# A helical minibinder on a CRM domain, one mutation at a time

The binder covers a patch of helix and loop on a CRM domain-containing protein from Gammaproteobacteria. Nonpolar side chains and a glycine-containing loop make up much of this surface, with acidic residues among them.

Target sequence: MAISNEQRKAYRAIGHQLNPIVTIASNGLTEGVIEELNRALDDHELIKIKVSVGDRELKKEVIAEVLKISKAELVQQIGNTALLIRRNPKAKPNLSNLKRL

Starting binder, 85 residues: DEEIEREIRIYEKEIRRLERALERVEEKLRELRRREEGDDHEERYLERQIRYLETKLAMLRIQLIFARHERRKRRERERERRRER

Computed backbone of the complex, before any changes:
Amino acid sequence: MAISNEQRKAYRAIGHQLNPIVTIASNGLTEGVIEELNRALDDHELIKIKVSVGDRELKKEVIAEVLKISKAELVQQIGNTALLIRRNPKAKPNLSNLKRL
Amino acid sequence: DEEIEREIRIYEKEIRRLERALERVEEKLRELRRREEGDDHEERYLERQIRYLETKLAMLRIQLIFARHERRKRRERERERRRER
């Protein structure tokens, strides 16, 4: 289910304070980076990633593929950063960047 | 050039191979889940195989994106050189 405009606005407000937790560089996407990405989404649900690939169109393509791989949704992209959301009903409240209730 | 084209063909071939493998494992999992006497160990094994294949596909698809981008850049530079003549 796609996120609503209200949810997107709330996520952006939270995301403003986040530092990138995963970096994808021009060397590609390693198994370790994929594992880190999925763990971060499982634990924190809302995360910021950095995509440092040096070309605007390549960055756009890489972000699109990352979304497909992670089954996350894109909340916002600014420069080299992308804010991703993937809700996890089993996420622990003290780890998630989202408030429960 | 020829090397980048070869790399692209290799990535495309490997991706197709892994996609077929993933489809086969996904079908086995669907069949297992339709059985009322399912085997939890086999189900977890198949799920782990799916995650493995999805990870390998992700790596290859990103590599293909980079390779195709490099090819586009080389073709654009060559077109610019031809226009300058």
């Amino acid at each position: 289910m796609a996120i609503s405009n209200e949810q997107r606005k709330a996520y952006r407000a939270i995301g403003h304070q986040l530092n990138p937790i995963v970096t994808i560089a021009s060397n590609g996407l390693t198994e370790g980076v994929i594992e880190e990405l999925n763990r971060a989404l499982d634990d924190h649900e809302l995360i910021k990633i950095k995509v440092s690939v040096g070309d605007r169109e390549l960055k756009k393509e890489v972000i699109a593929e990352v979304l497909k791989i992670s089954k996350a949704e894109l909340v916002q992209q600014i420069g080299n950063t992308a804010l991703l959301i993937r809700r996890n009903p089993k996420a622990k409240p003290n780890l998630s960047n989202l408030k429960r209730l | 050039d020829e090397e980048i084209e070869r790399e692209i063909r290799i990535y495309e071939k490997e991706i197709r191979r892994l996609e077929r493998a993933l489809e086969r494992v996904e079908e086995k999992l669907r069949e297992l889940r339709r059985r009322e006497e399912g085997d939890d160990h086999e189900e977890r094994y198949l799920e782990r195989q799916i995650r493995y294949l999805e990870t390998k596909l992700a790596m290859l698809r990103i590599q293909l994106i980079f390779a195709r981008h490099e090819r586009r850049k080389r073709r654009e530079r060559e077109r610019e050189r031809r226009r300058e003549r």

The binder's second helix lies across the target's loop from A25 to T30, loop residues V53 and D55, and helical positions including E31, I34, L58, E61, V62, E65 and I69. All structures and effects described here are predictions, untested by experiment. Each mutant is made from, and compared with, the best design so far, called the reference.

## R72F

Binder R72, on the second helix, forms a salt bridge with target E61. After R72F, the binder is predicted to bind as before. The phenylalanine finds no steady partner, and a few contacts farther along the helix lapse. The salt bridge appears dispensable, as exposed ion pairs often are because water competes for both charges.

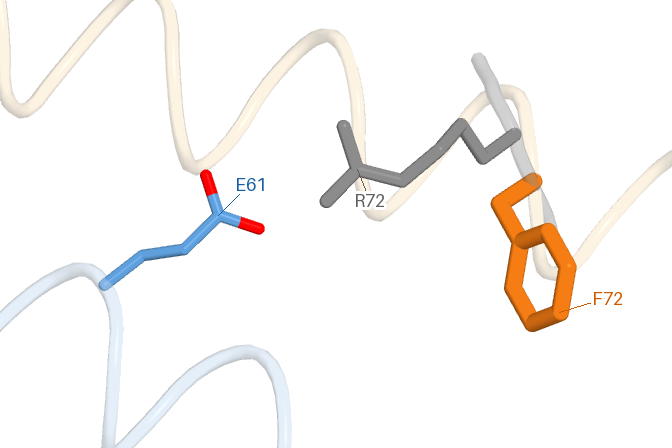
R72F near target E61, with the old side chain gray, the new one orange and target residues blue. The close-ups each come from a single predicted structure, whose polar contacts are dashed; the text goes by what most predictions agree on, which may be fewer bonds.

## T55V

Binder T55, toward the other end of the interface, rests against target E31 and I34. The T55V variant is expected to bind the target about equally well. Valine has nearly the shape of threonine and keeps both partners, which suggests that the hydroxyl contributes little.

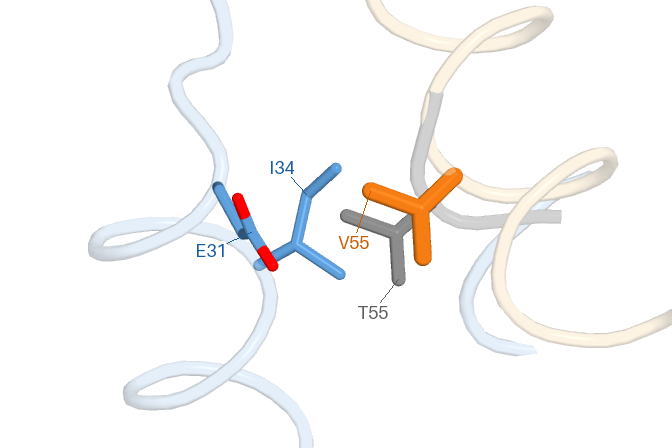
T55V with target E31 and I34.

## T55R

T55R puts a long, positive side chain in place of the threonine that touches target E31 and I34. The variant's predicted affinity matches that of the reference. Arginine stays against I34 but forms no salt bridge with E31, showing that a nearby opposite charge does not guarantee a pairing.

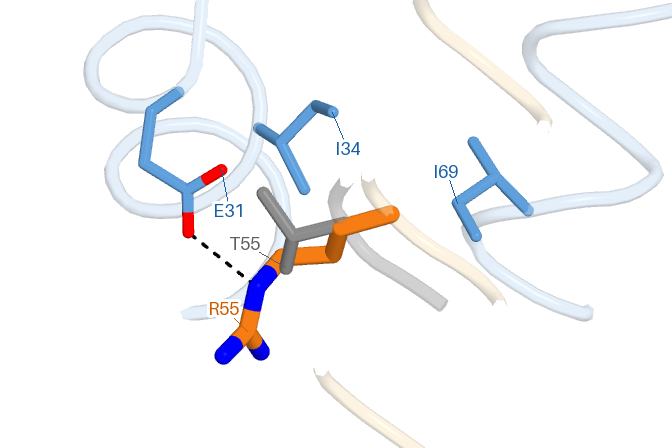
T55R with target E31, I34 and I69.

## I62Y

Binder I62 sits mid-interface against target G28, L29 and E65. When I62Y is introduced, the modelled complex is about as tight as before. The ring reaches target I24, S26, L29 and V62, and the tyrosine hydrogen-bonds to the backbone of A25. These gains may merely offset the loss of the original contacts with G28 and E65.

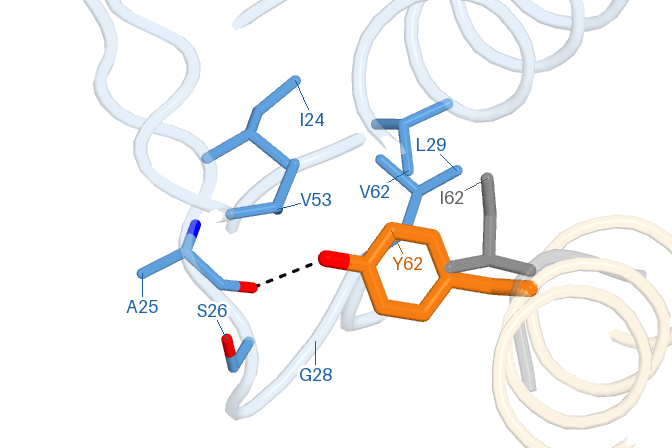
I62Y with target I24, A25, S26, G28, L29, V53 and V62.

## H69R

Binder H69 lies against target D55 and L58 and hydrogen-bonds to D55. After H69R, the binder is predicted to bind more loosely. Arginine makes a salt bridge with D55 and still touches L58, but the bridge from binder R72 to target E61 disappears. A compact ring may fit here better than a flexible chain, even one of complementary charge.

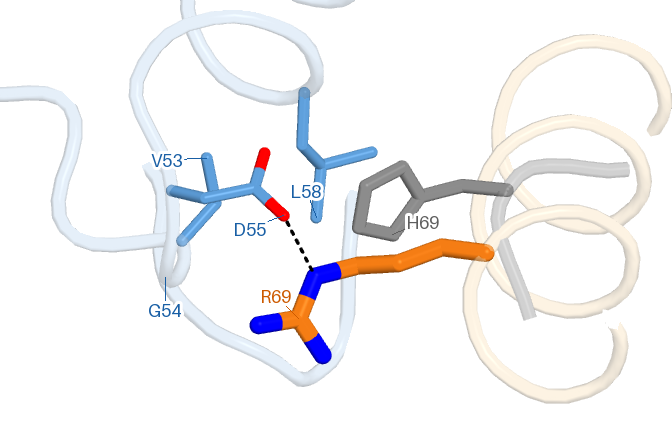
H69R with target V53, G54, D55 and L58.

## F66E

Binder F66 nestles among target S26, G28, V53, L58 and V62. The F66E variant is expected to bind far worse. No reliable bound arrangement emerges for it. The likely cause is that glutamate removes a broad nonpolar surface and brings a charge into a site with nothing to compensate for its lost water.

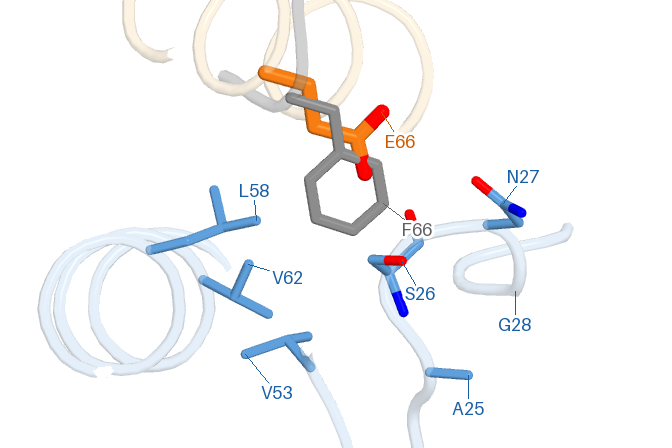
F66E with target A25, S26, N27, G28, V53, L58 and V62.

## A58V

The methyl group of binder A58 touches target I69. With A58V, predicted affinity falls below that of the reference. Valine reaches target I34 as well as I69, but binder I62 and F66 both lose contact with target G28. The branched side chain may shift the helix, gaining locally at the expense of the central fit.

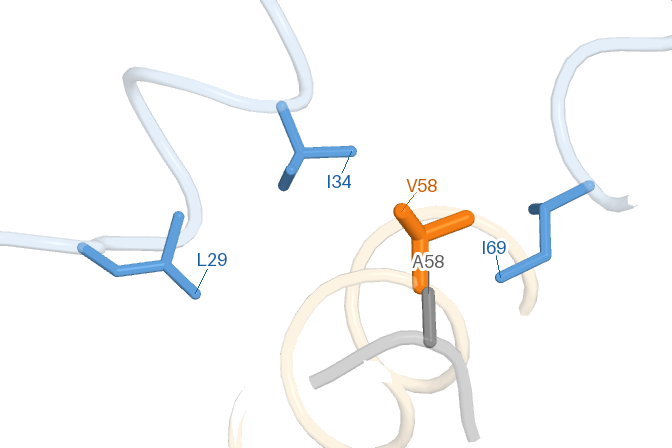
A58V with target L29, I34 and I69.

## I65L

Binder I65 leans on target E61 and E65. When I65L is introduced, the complex is predicted to be tighter, and this mutant becomes the reference.

Leucine keeps only the contact with E61. The hydrogen bond from binder H69 and the salt bridge from binder R72 are lost, and binder R61 comes close to the like-charged target K68, so the contacts do not explain the gain. Leucine favors helices more than isoleucine does, and its branch lies farther from the backbone; either could help.

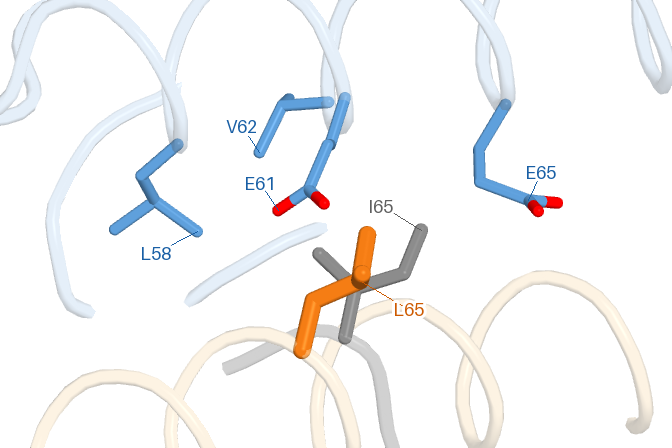
I65L with target L58, E61, V62 and E65.

## R17A

Binder R17 belongs to the first helix and has no steady contact with the target. After R17A, the binder is expected to bind as before. Alanine makes no contact either, consistent with a position outside the interface.

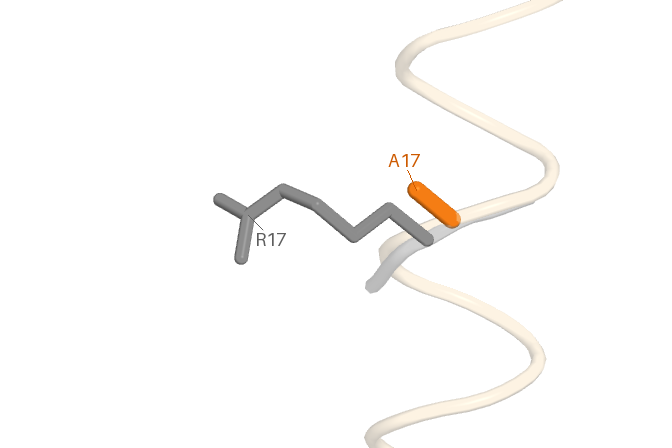
R17A, with no target residue close enough to be drawn.

## A58G

A58G removes the methyl group with which the binder meets target I69. The variant is predicted to bind about as well as the reference. Glycine only grazes target E65 and I69, while binder K56 gains a salt bridge with target E31, and binder M59 and L65 reach target I34 and V62, respectively. These adjustments may make up for the missing methyl and for glycine's poor helix propensity.

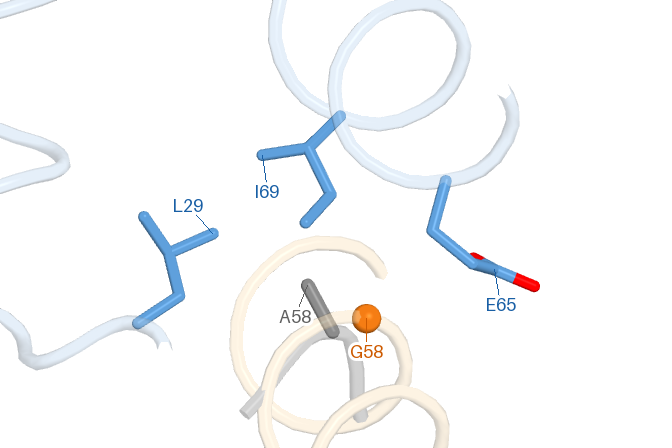
A58G with target L29, E65 and I69.

## L65W

Binder L65 lies against target E61. With L65W, predicted affinity drops far below that of the reference. The model cannot place this mutant on the target with confidence. Since both isoleucine and leucine are accommodated, the rigid indole is plausibly too large for the space beside the target helix.

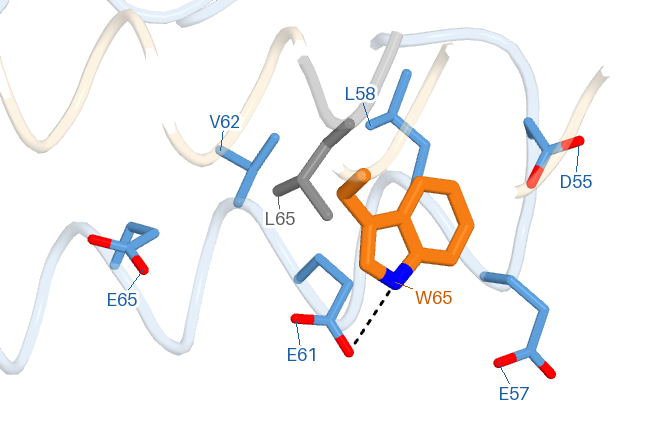
L65W with target D55, E57, L58, E61, V62 and E65.

## F66W

F66W enlarges the binder ring held among target S26, G28, V53, L58 and V62. When it is introduced, the modelled complex is weaker. Tryptophan keeps S26, V53 and L58 and adds A25, but gives up G28 and V62. The penalty is milder than for glutamate, suggesting that the site needs a nonpolar group and prefers phenylalanine's dimensions.

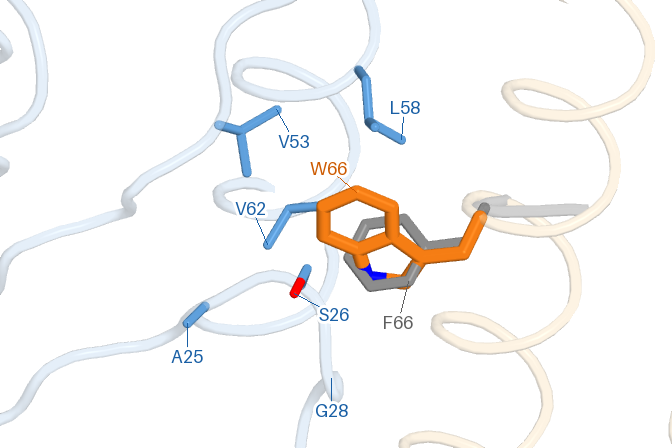
F66W with target A25, S26, G28, V53, L58 and V62.

## A58V again

Binder A58 still touches target I69, now in a reference that carries I65L. After A58V, the binder is expected to bind more loosely. This time valine meets target E65 and I69, and the surrounding contacts change differently. A penalty in both backgrounds, alongside tolerance of glycine, suggests that this position has little room for a branched side chain.

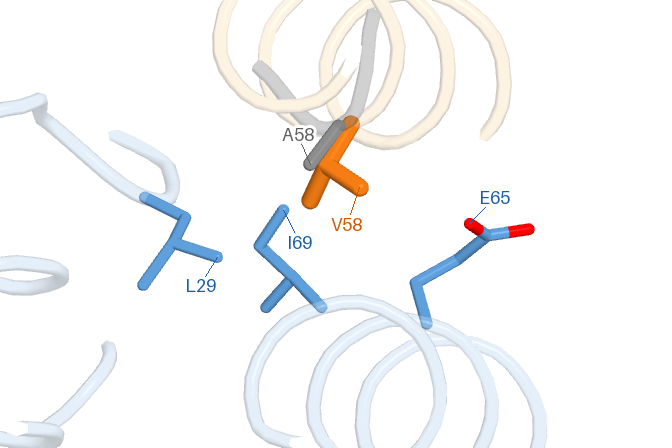
A58V with target L29, E65 and I69.

## I62R

In the current reference, binder I62 contacts target L29 and E65. The I62R variant is predicted to bind far worse. It has no dependable position on the target. Size alone is an unlikely explanation, because tyrosine was tolerated in the starting design; burying a charge beside L29 is the more plausible cost, even with acidic E65 nearby.

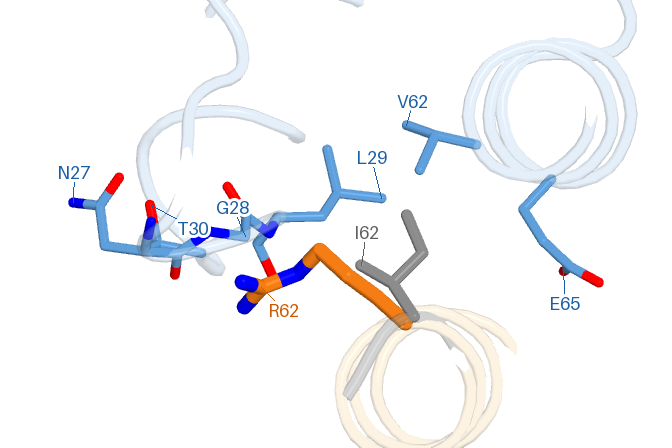
I62R laid onto the earlier design's pose, with target N27, G28, L29, T30, V62 and E65.

## R61F

Binder R61 lies along target E65, close to the positive charge of target K68. With R61F, predicted affinity decreases relative to the reference. Phenylalanine keeps the E65 contact and removes the like-charge pairing, and binder I62 gains a contact with target V62. Arginine may nonetheless suit this polar spot better, perhaps through attraction to E65 without a steady salt bridge.

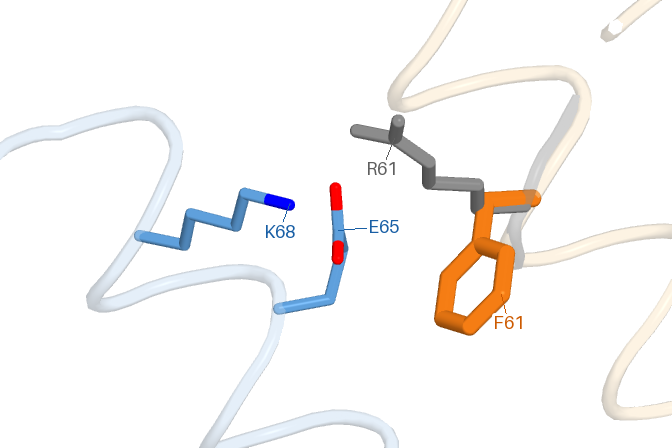
R61F with target E65 and K68.

## R61V

R61V places a small nonpolar residue where the binder's arginine meets target E65 and approaches K68. When it is introduced, the complex is predicted to be weaker. Valine still touches E65, but binder M59 loses target T30 and binder F66 loses target V62. With large and small hydrophobic replacements both faring worse, arginine's reach or charge seems to outweigh any repulsion from K68.

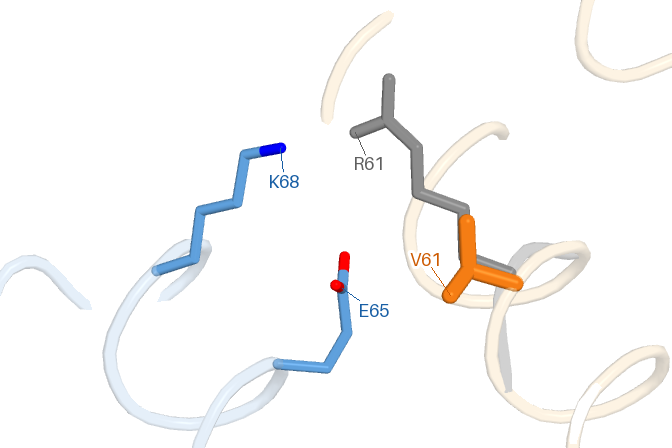
R61V with target E65 and K68.

## L65E

L65E changes the binder leucine beside target E61 to glutamate. After this mutation, the binder is predicted to bind much more loosely. No convincing complex is obtained. The new carboxylate would face target E61 and E65, so repulsion probably compounds the loss of nonpolar surface. Leucine, by contrast, can rest against a glutamate's hydrocarbon stem without that penalty.

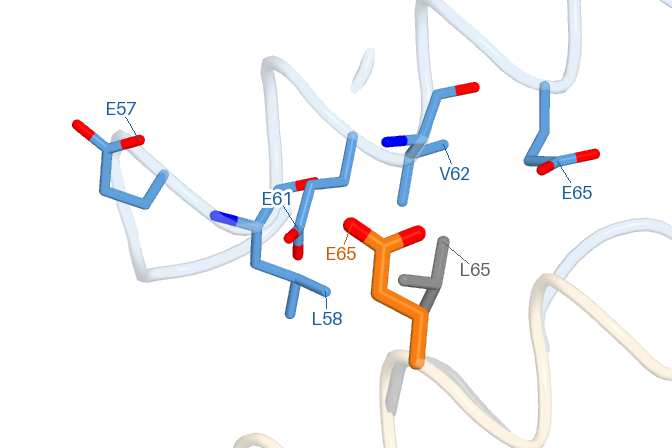
L65E laid onto the earlier design's pose, with target E57, L58, E61, V62 and E65.

## I62V

I62V shortens by one carbon the binder side chain that touches target L29 and E65. The variant is expected to bind the target better, and it becomes the reference.

Valine keeps both partners and also meets target G28. Binder Q63 gains a hydrogen bond to the backbone of target N27, while binder F66 loses contact with target V62. A smaller nonpolar residue may let the helix settle closer to the loop.

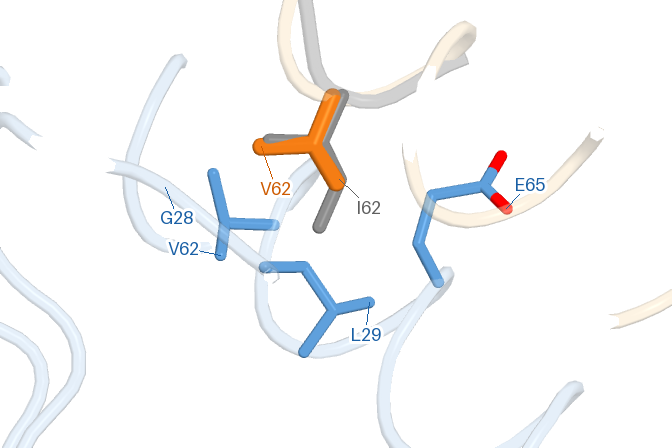
I62V with target G28, L29, V62 and E65.

## V62Q

Binder V62 fits against target G28, L29 and E65. With V62Q, predicted affinity falls far below that of the reference. The bound geometry is left uncertain. Glutamine, like arginine, ends a flexible chain with a polar group that is costly to bury. Tyrosine may have escaped this penalty because its ring supplies nonpolar surface and its hydroxyl can reach a backbone partner.

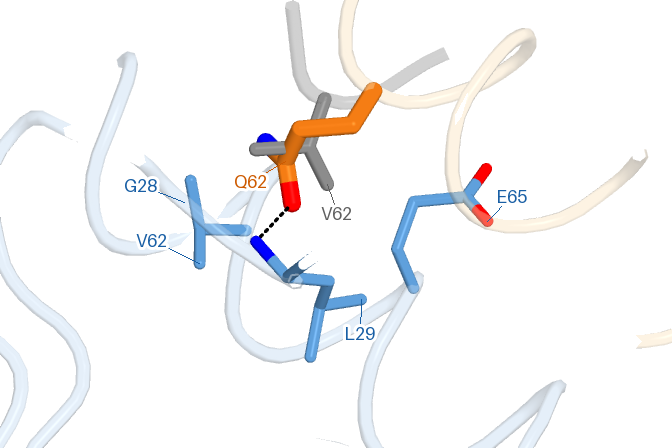
V62Q with target G28, L29, V62 and E65.

## The final design: I62V+I65L

The best design carries I62V+I65L and no other mutation. Its modelled interface is confident, and it is predicted to bind far better than the starting binder.

Final sequence: DEEIEREIRIYEKEIRRLERALERVEEKLRELRRREEGDDHEERYLERQIRYLETKLAMLRVQLLFARHERRKRRERERERRRER

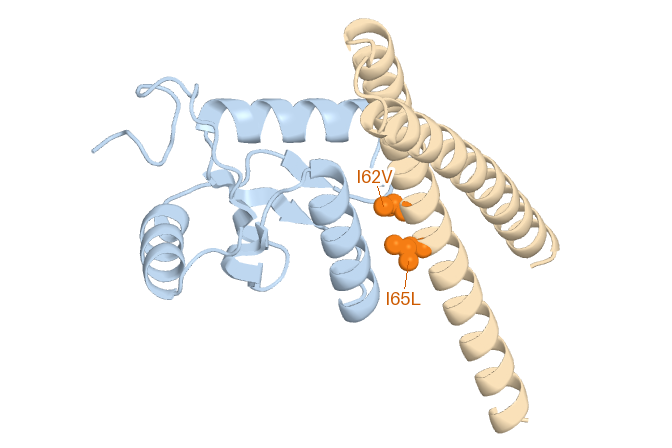
The whole final complex, with the target pale blue, the binder pale orange and the side chains that differ from the start shown as orange spheres.

## What this target wants from a binder

The predictions favor a helix with closely fitted nonpolar side chains at binder positions 62, 65 and 66. Valine does best at 62, against target G28, L29 and E65. Leucine does best at 65, against target E61 and V62. Phenylalanine does best at 66, among target S26, G28, V53 and L58. The substitutions to avoid most are arginine or glutamine at 62, tryptophan or glutamate at 65, and glutamate at 66. Tryptophan at 66 carries a smaller predicted cost.

Around this core, the predictions favor alanine or glycine over valine at binder position 58, arginine over hydrophobic residues at 61, and histidine over arginine at 69. Binder M59 covers target T30 and E31, and binder Q63 hydrogen-bonds to the loop backbone, though neither was varied. Positions 17, 55 and 72 accept the substitutions tried. Although the patch is rich in acidic residues, none of the added arginines improves predicted binding; the gains come from small changes in the shape of side chains that are already nonpolar.